The target was Activator of Hsp90 ATPase 1 family protein, from Bacteroidota.

Target sequence: MVFSVINCNLSIRGNYMKLVEISAKINAPIEKVWKFWNDTEHVKKWNKASPNWHTPHAENDLRENGGFNIIMEAKDKSFSFDFSGRYTKVICQKEIAFTLGDQRKVDIIFNDKGDHIEIIETFEAEQENPIEMQQKGWQSILNNFKKYVESH

Starting binder sequence: SNLTNAQVVQRLEEIVAVFRSYLPALEAAMKLPSKDDRRAVYEAAFDSRAESLAFVLDELKDPGRTPETKELLGIPKAKLWISMGHLWKFIHNG

Every verdict on binding here was computed from a predicted structure, and nothing was measured.

## Step 1: Position 26

The first mutation changed leucine 26 to valine in the binder's first helix, where the leucine rested against the target's Pro130. The variant came out far behind the starting design in the prediction and was dropped. It could not be placed reliably on the target, so any explanation is an inference: valine branches close to the backbone and may have suited this helical site poorly.

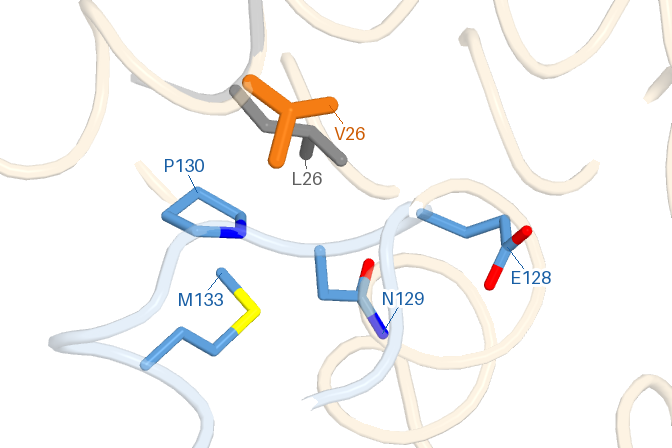
Leucine 26 to valine is overlaid on the earlier design's pose, with the old side chain in gray, the new one in orange, and the target's Glu128, Asn129, Pro130 and Met133 in blue. In every panel, a dashed line is a polar contact in that particular model; the description keeps to bonds found in a majority of the models.

## Step 2: Position 30

One helical turn along, the mutation was methionine 30 to valine. The methionine had lain across the target's Pro130, Glu132 and Met133. The change was computed to be strongly unfavorable, and the starting design remained the baseline. No dependable model of the complex emerged, but a short, branched side chain probably could not span the surface that flexible methionine had covered.

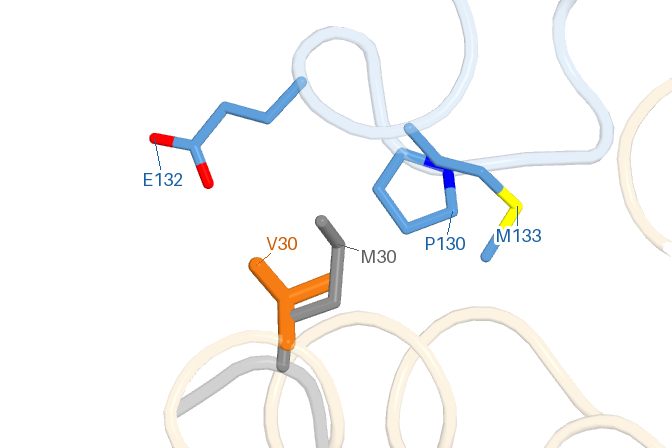
Methionine 30 to valine is shown beside the target's Pro130, Glu132 and Met133.

## Step 3: Position 89

In the binder's third helix, this step changed lysine 89 to glutamate, reversing the charge of a residue that touched the target's Gly137 and Ile141. The variant came out far ahead in the prediction and became the baseline.

Glu89 formed hydrogen bonds with the target's Ser50 and Trp53. Their hydroxyl and indole groups can donate hydrogen bonds, which glutamate's side chain can accept and lysine's cannot, a likely reason for the gain. Elsewhere, the binder's Leu12 met the target's Ile12, and the target's Arg13 gained a salt bridge to the binder's Glu71 and a contact with its Ile75.

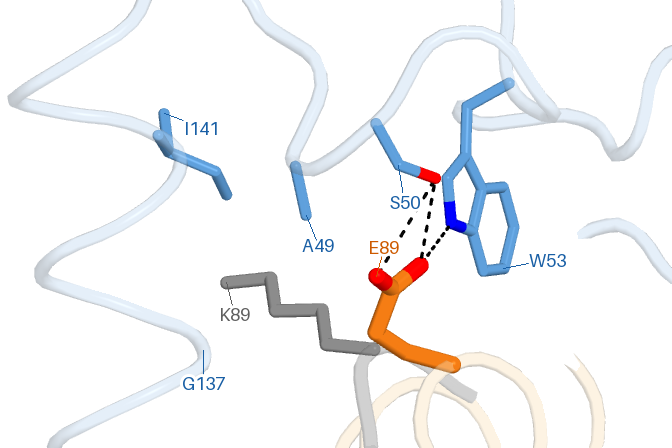
Lysine 89 to glutamate appears with the target's Ala49, Ser50, Trp53, Gly137 and Ile141.

## Step 4: Position 89 again

Mutating glutamate 89 to glutamine removed the charge from the residue bonded to the target's Ser50 and Trp53. The prediction was essentially unchanged, and the baseline kept glutamate. Gln89 preserved those hydrogen bonds and also touched the target's Ala49. Since a neutral amide served about as well, the ability to accept hydrogen bonds appeared to matter more than negative charge.

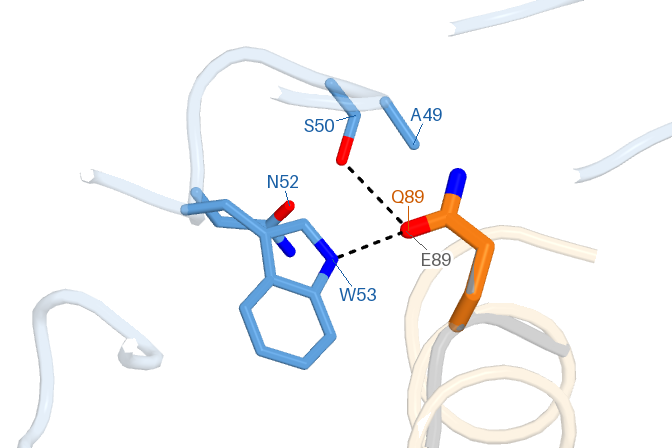
Glutamate 89 to glutamine is drawn near the target's Ala49, Ser50, Asn52 and Trp53.

## Step 5: Positions 46 and 81

Two mutations came together: phenylalanine 46 to histidine in the second helix and tryptophan 81 to leucine in the third. The phenylalanine had contacted the target's Phe79, and the tryptophan the target's Phe81 and Asp82. In the prediction the pair fell far behind the baseline, and neither was kept.

The variant had no trustworthy bound arrangement. Placing a more polar ring against the target's Phe79 may have been costly, or leucine may have fitted its site poorly, but the two effects could not be separated.

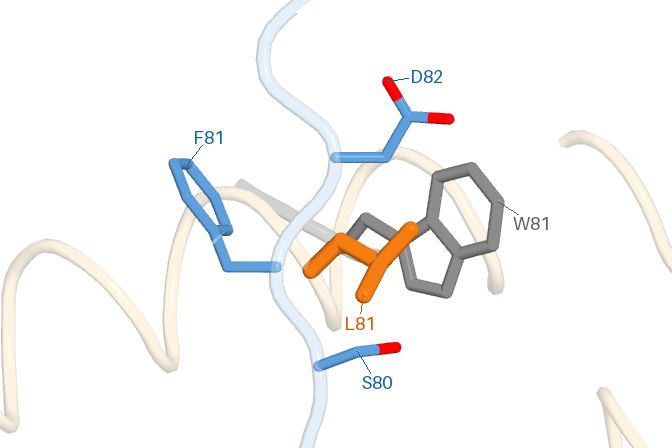
The binder's tryptophan 81 to leucine mutation is shown with the target's Ser80, Phe81 and Asp82.

## Step 6: Positions 27 and 49

This step combined glutamate 27 to lysine in the first helix with arginine 49 to lysine in the second. The glutamate had leaned on the target's Pro130, while the arginine hydrogen-bonded to the target's Asn129 and Glu128 backbone. The variant was computed to be about level with the baseline and was set aside.

Lys27 still touched the proline, suggesting that this contact did not depend on charge. Lys49 retained only the bond to the target's Asn129. The binder's Ser83 gained a hydrogen bond to that same asparagine, and its His86 lost one to the target's Glu126, apparently with little net effect.

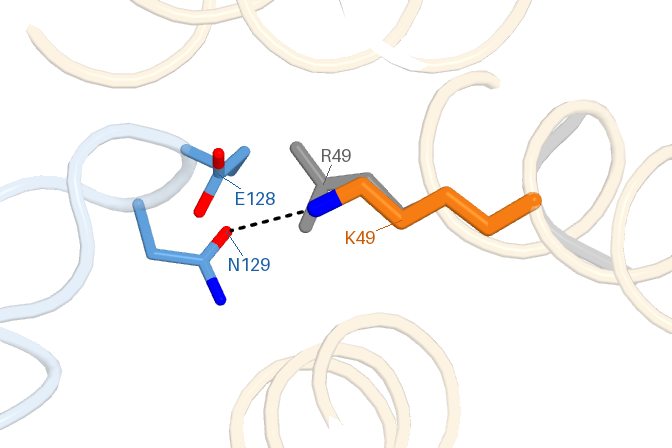
Arginine 49 to lysine is seen beside the target's Glu128 and Asn129.

## Step 7: Positions 76 and 81

The third helix received both proline 76 to valine and tryptophan 81 to glutamate. The proline had touched the target's Ile12, and the tryptophan the target's Phe81 and Asp82. Together the mutations were computed to be favorable, and both entered the baseline.

Val76 stayed against the target's Ile12, and Glu81 against the target's Phe81. Neighboring contacts shifted: the binder's Leu72 reached the target's Ile12 and Arg13, and the binder's Arg20 bonded to the target's Ser11 backbone, while some other packing was lost. Replacing proline, which lacks a backbone amide hydrogen, may have regularized the helix, although neither mutation was tested alone.

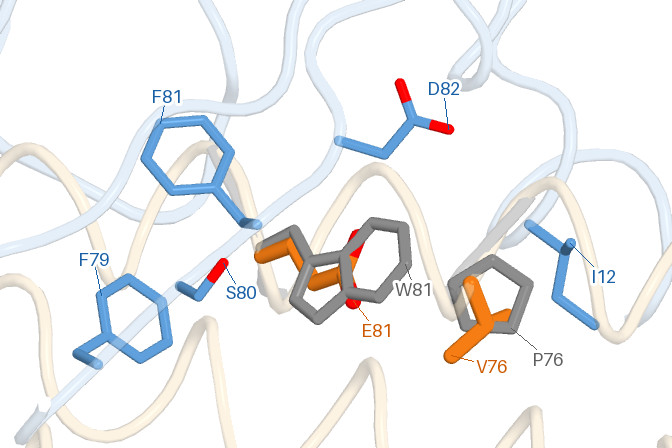
Tryptophan 81 to glutamate and proline 76 to valine appear with the target's Ile12, Phe79, Ser80, Phe81 and Asp82.

## Step 8: Positions 79 and 90

Next came lysine 79 to tyrosine and phenylalanine 90 to glutamine, also in the third helix. The lysine had contacted the target's Asp102 and Ile12, bonding to the latter's backbone, and the phenylalanine had covered the target's Met133 and Lys136. This variant came out behind in the prediction and was discarded.

Tyr79 left the target's Ile12 and bonded to its Glu128, while Gln90 reached only the target's Met133. The binder's Arg20 and Glu71 also lost their respective links to the target's Gln127 and Arg13. Either the missing aromatic cover or the rearranged polar contacts could have accounted for the decline.

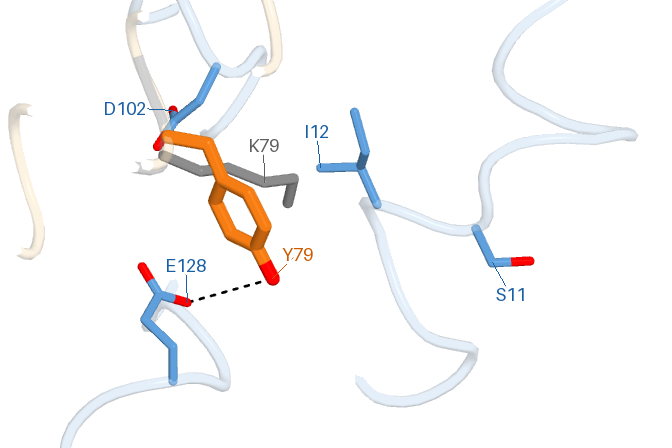
Lysine 79 to tyrosine is shown among the target's Ser11, Ile12, Asp102 and Glu128.

## Step 9: Position 26 again

Leucine 26 to asparagine put a polar side chain where the first helix met the target's Pro130. The computed effect was neutral, so leucine stayed in the baseline. Asn26 maintained the proline contact. Asparagine, like leucine, branches one carbon farther from the backbone than valine does, so shape may have counted for more than hydrophobicity, though valine had been tried on an earlier baseline.

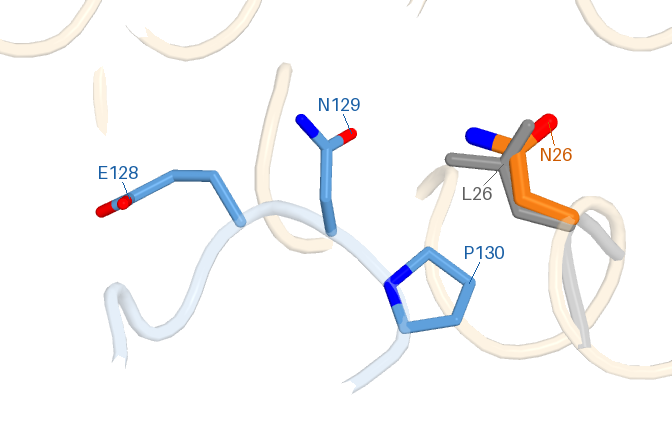
Leucine 26 to asparagine is drawn beside the target's Glu128, Asn129 and Pro130.

## Step 10: Position 81 alone

The binder's third helix was changed by glutamate 81 to phenylalanine, at its contact with the target's Phe81. The prediction put this variant far behind, and glutamate was retained. Two aromatic rings might have been expected to pack well, yet no reliable complex was obtained. With no new contacts to inspect, the cause remained unclear; bulk alone seemed unlikely, since earlier baselines had accommodated tryptophan.

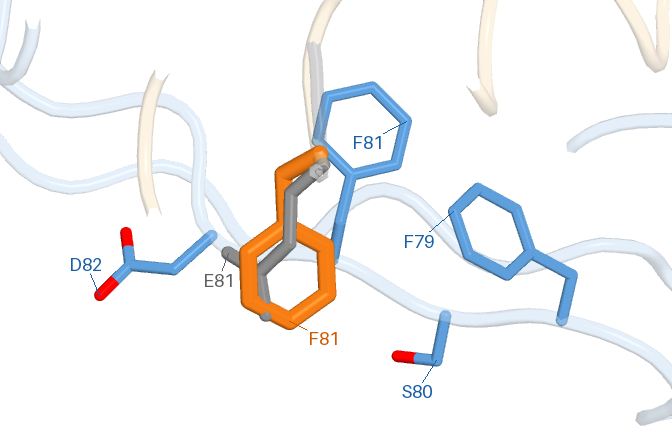
Glutamate 81 to phenylalanine is overlaid on the earlier design's pose, near the target's Phe79, Ser80, Phe81 and Asp82.

## Step 11: Positions 13 and 90

Glutamate 13 to histidine in the first helix accompanied phenylalanine 90 to tryptophan in the third. The glutamate had touched the target's Cys8, and the phenylalanine its Met133 and Lys136. The pair came out roughly even with the baseline in the prediction and was not adopted.

His13 bonded to the backbone of the target's Leu10 and lay against its Ile12. Trp90 kept both of phenylalanine's partners, as glutamine had not, consistent with a preference for a broad aromatic face there.

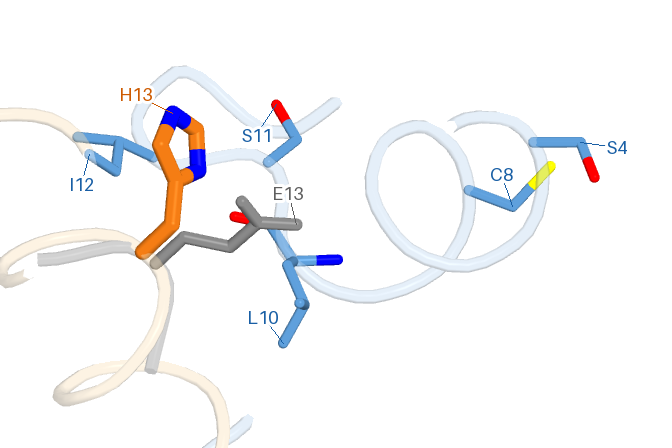
Glutamate 13 to histidine appears with the target's Ser4, Cys8, Leu10, Ser11 and Ile12.

## Step 12: Positions 71 and 72

Adjacent residues of the third helix changed, glutamate 71 to lysine and leucine 72 to aspartate. The glutamate had formed a salt bridge with the target's Arg13, and the leucine had touched that arginine and the target's Ile12. No appreciable difference was computed, and the baseline stood.

Lys71 brought a like charge close to the arginine, but Asp72 took over the salt bridge. Moving the acidic partner along by one position plausibly offset the repulsion.

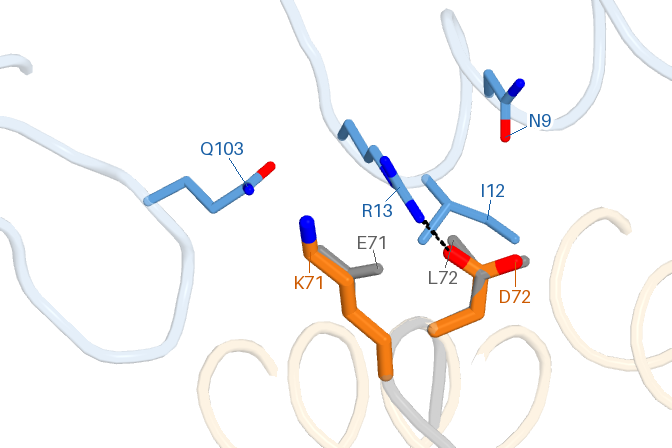
Leucine 72 to aspartate and glutamate 71 to lysine are shown with the target's Asn9, Ile12, Arg13 and Gln103.

## Step 13: Positions 19 and 86

This step paired phenylalanine 19 to histidine in the first helix with histidine 86 to leucine in the third. Phe19 had rested on the target's Glu128, and His86 on the target's Met133 and Gln134. The variant came out ahead in the prediction, and both mutations were carried forward.

His19 only grazed the glutamate, whereas Leu86 kept the earlier contacts and added the target's Asn129. A better nonpolar fit beside the methionine, along with leucine's liking for helices, offered a plausible explanation, but the gain could be assigned only to the pair.

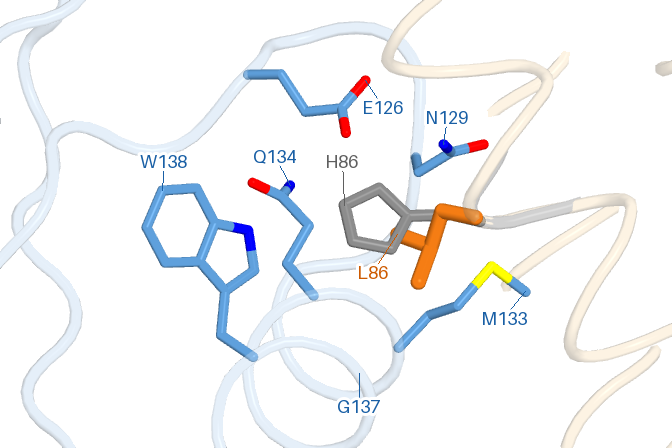
Histidine 86 to leucine is seen among the target's Glu126, Asn129, Met133, Gln134, Gly137 and Trp138.

## Step 14: Positions 72 and 79

Leucine 72 to glutamate and lysine 79 to methionine were made together in the third helix. The leucine had contacted the target's Asn9, Ile12 and Arg13; the lysine had touched the target's Asp102 and bonded to its Tyr16 and Ile12 backbone. The combination was computed to be neither favorable nor unfavorable, leaving the baseline in place.

Glu72 instead met the target's Ile6, and Met79 the target's Glu128. The contacts did not explain why so much rearrangement mattered so little, but the lysine's hydrogen bonds appeared dispensable in this setting.

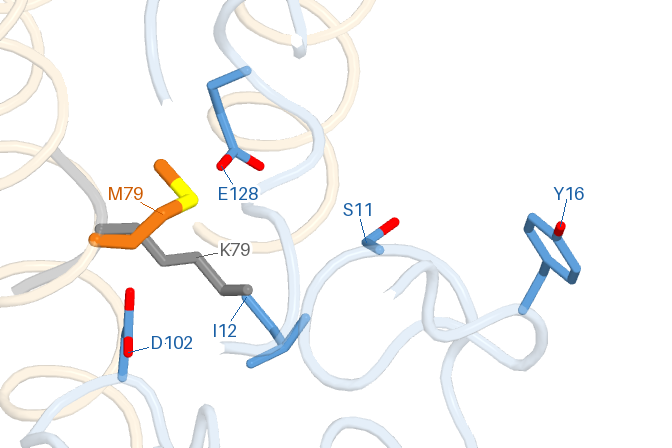
Lysine 79 to methionine is drawn with the target's Ser11, Ile12, Tyr16, Asp102 and Glu128.

## Step 15: Position 13 alone

Glutamate 13 to arginine reversed a charge in the binder's first helix, where the glutamate lay against the target's Cys8 and Ile12. The prediction showed a near tie, and the mutation was not kept. The new arginine still touched the isoleucine and hydrogen-bonded to the target's Asn9, suggesting that the site accepted polar side chains of either charge.

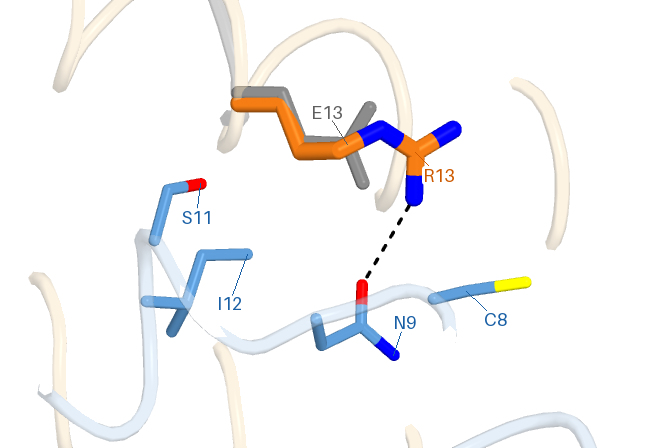
Glutamate 13 to arginine is shown beside the target's Cys8, Asn9, Ser11 and Ile12.

## What the predictions favored

The best design was the baseline from step 13, which came out far ahead of the start and had a confidently predicted interface. It carried phenylalanine 19 to histidine, proline 76 to valine, tryptophan 81 to glutamate, histidine 86 to leucine and lysine 89 to glutamate.

Final binder sequence: SNLTNAQVVQRLEEIVAVHRSYLPALEAAMKLPSKDDRRAVYEAAFDSRAESLAFVLDELKDPGRTPETKELLGIVKAKLEISMGLLWEFIHNG

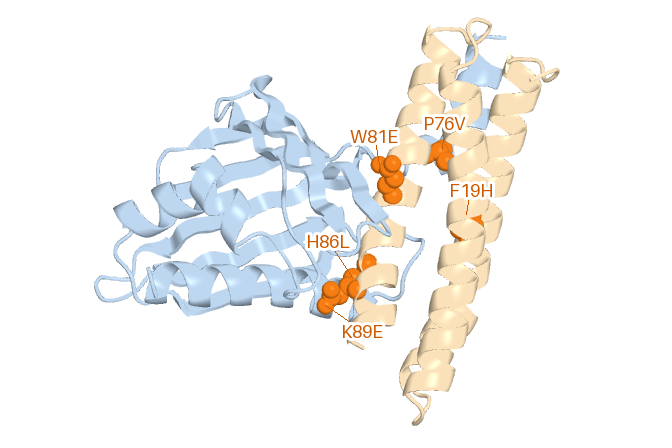
The whole final complex is shown with the target in pale blue, the binder in pale orange, and the side chains that differ from the start as orange spheres.

The clearest predicted preference was for a hydrogen-bond acceptor, glutamate or glutamine, at binder position 89, facing the target's Ser50 and Trp53. The predictions also favored close, largely nonpolar packing over the target's Pro130 and Met133. The binder supplied this with leucine or asparagine at 26, a long methionine at 30, leucine at 86 (tested only with His19) and an aromatic ring at 90, supported by its unvaried Leu23, Tyr42 and Leu87.

The target's Phe79 was covered by the binder's Phe46, Met84 and Trp88, and the target's Phe81 by the binder's Glu81, favored together with Val76. An acidic residue at binder position 71 or 72 could pair with the target's Arg13. Binder positions 13, 27, 49 and 72 tolerated the alternatives tried.

The predictions disfavored valine at binder positions 26 and 30, phenylalanine at 81 and lysine at 89. They also went against His46 with Leu81, and Tyr79 with Gln90, although those binder mutations were assessed only in pairs.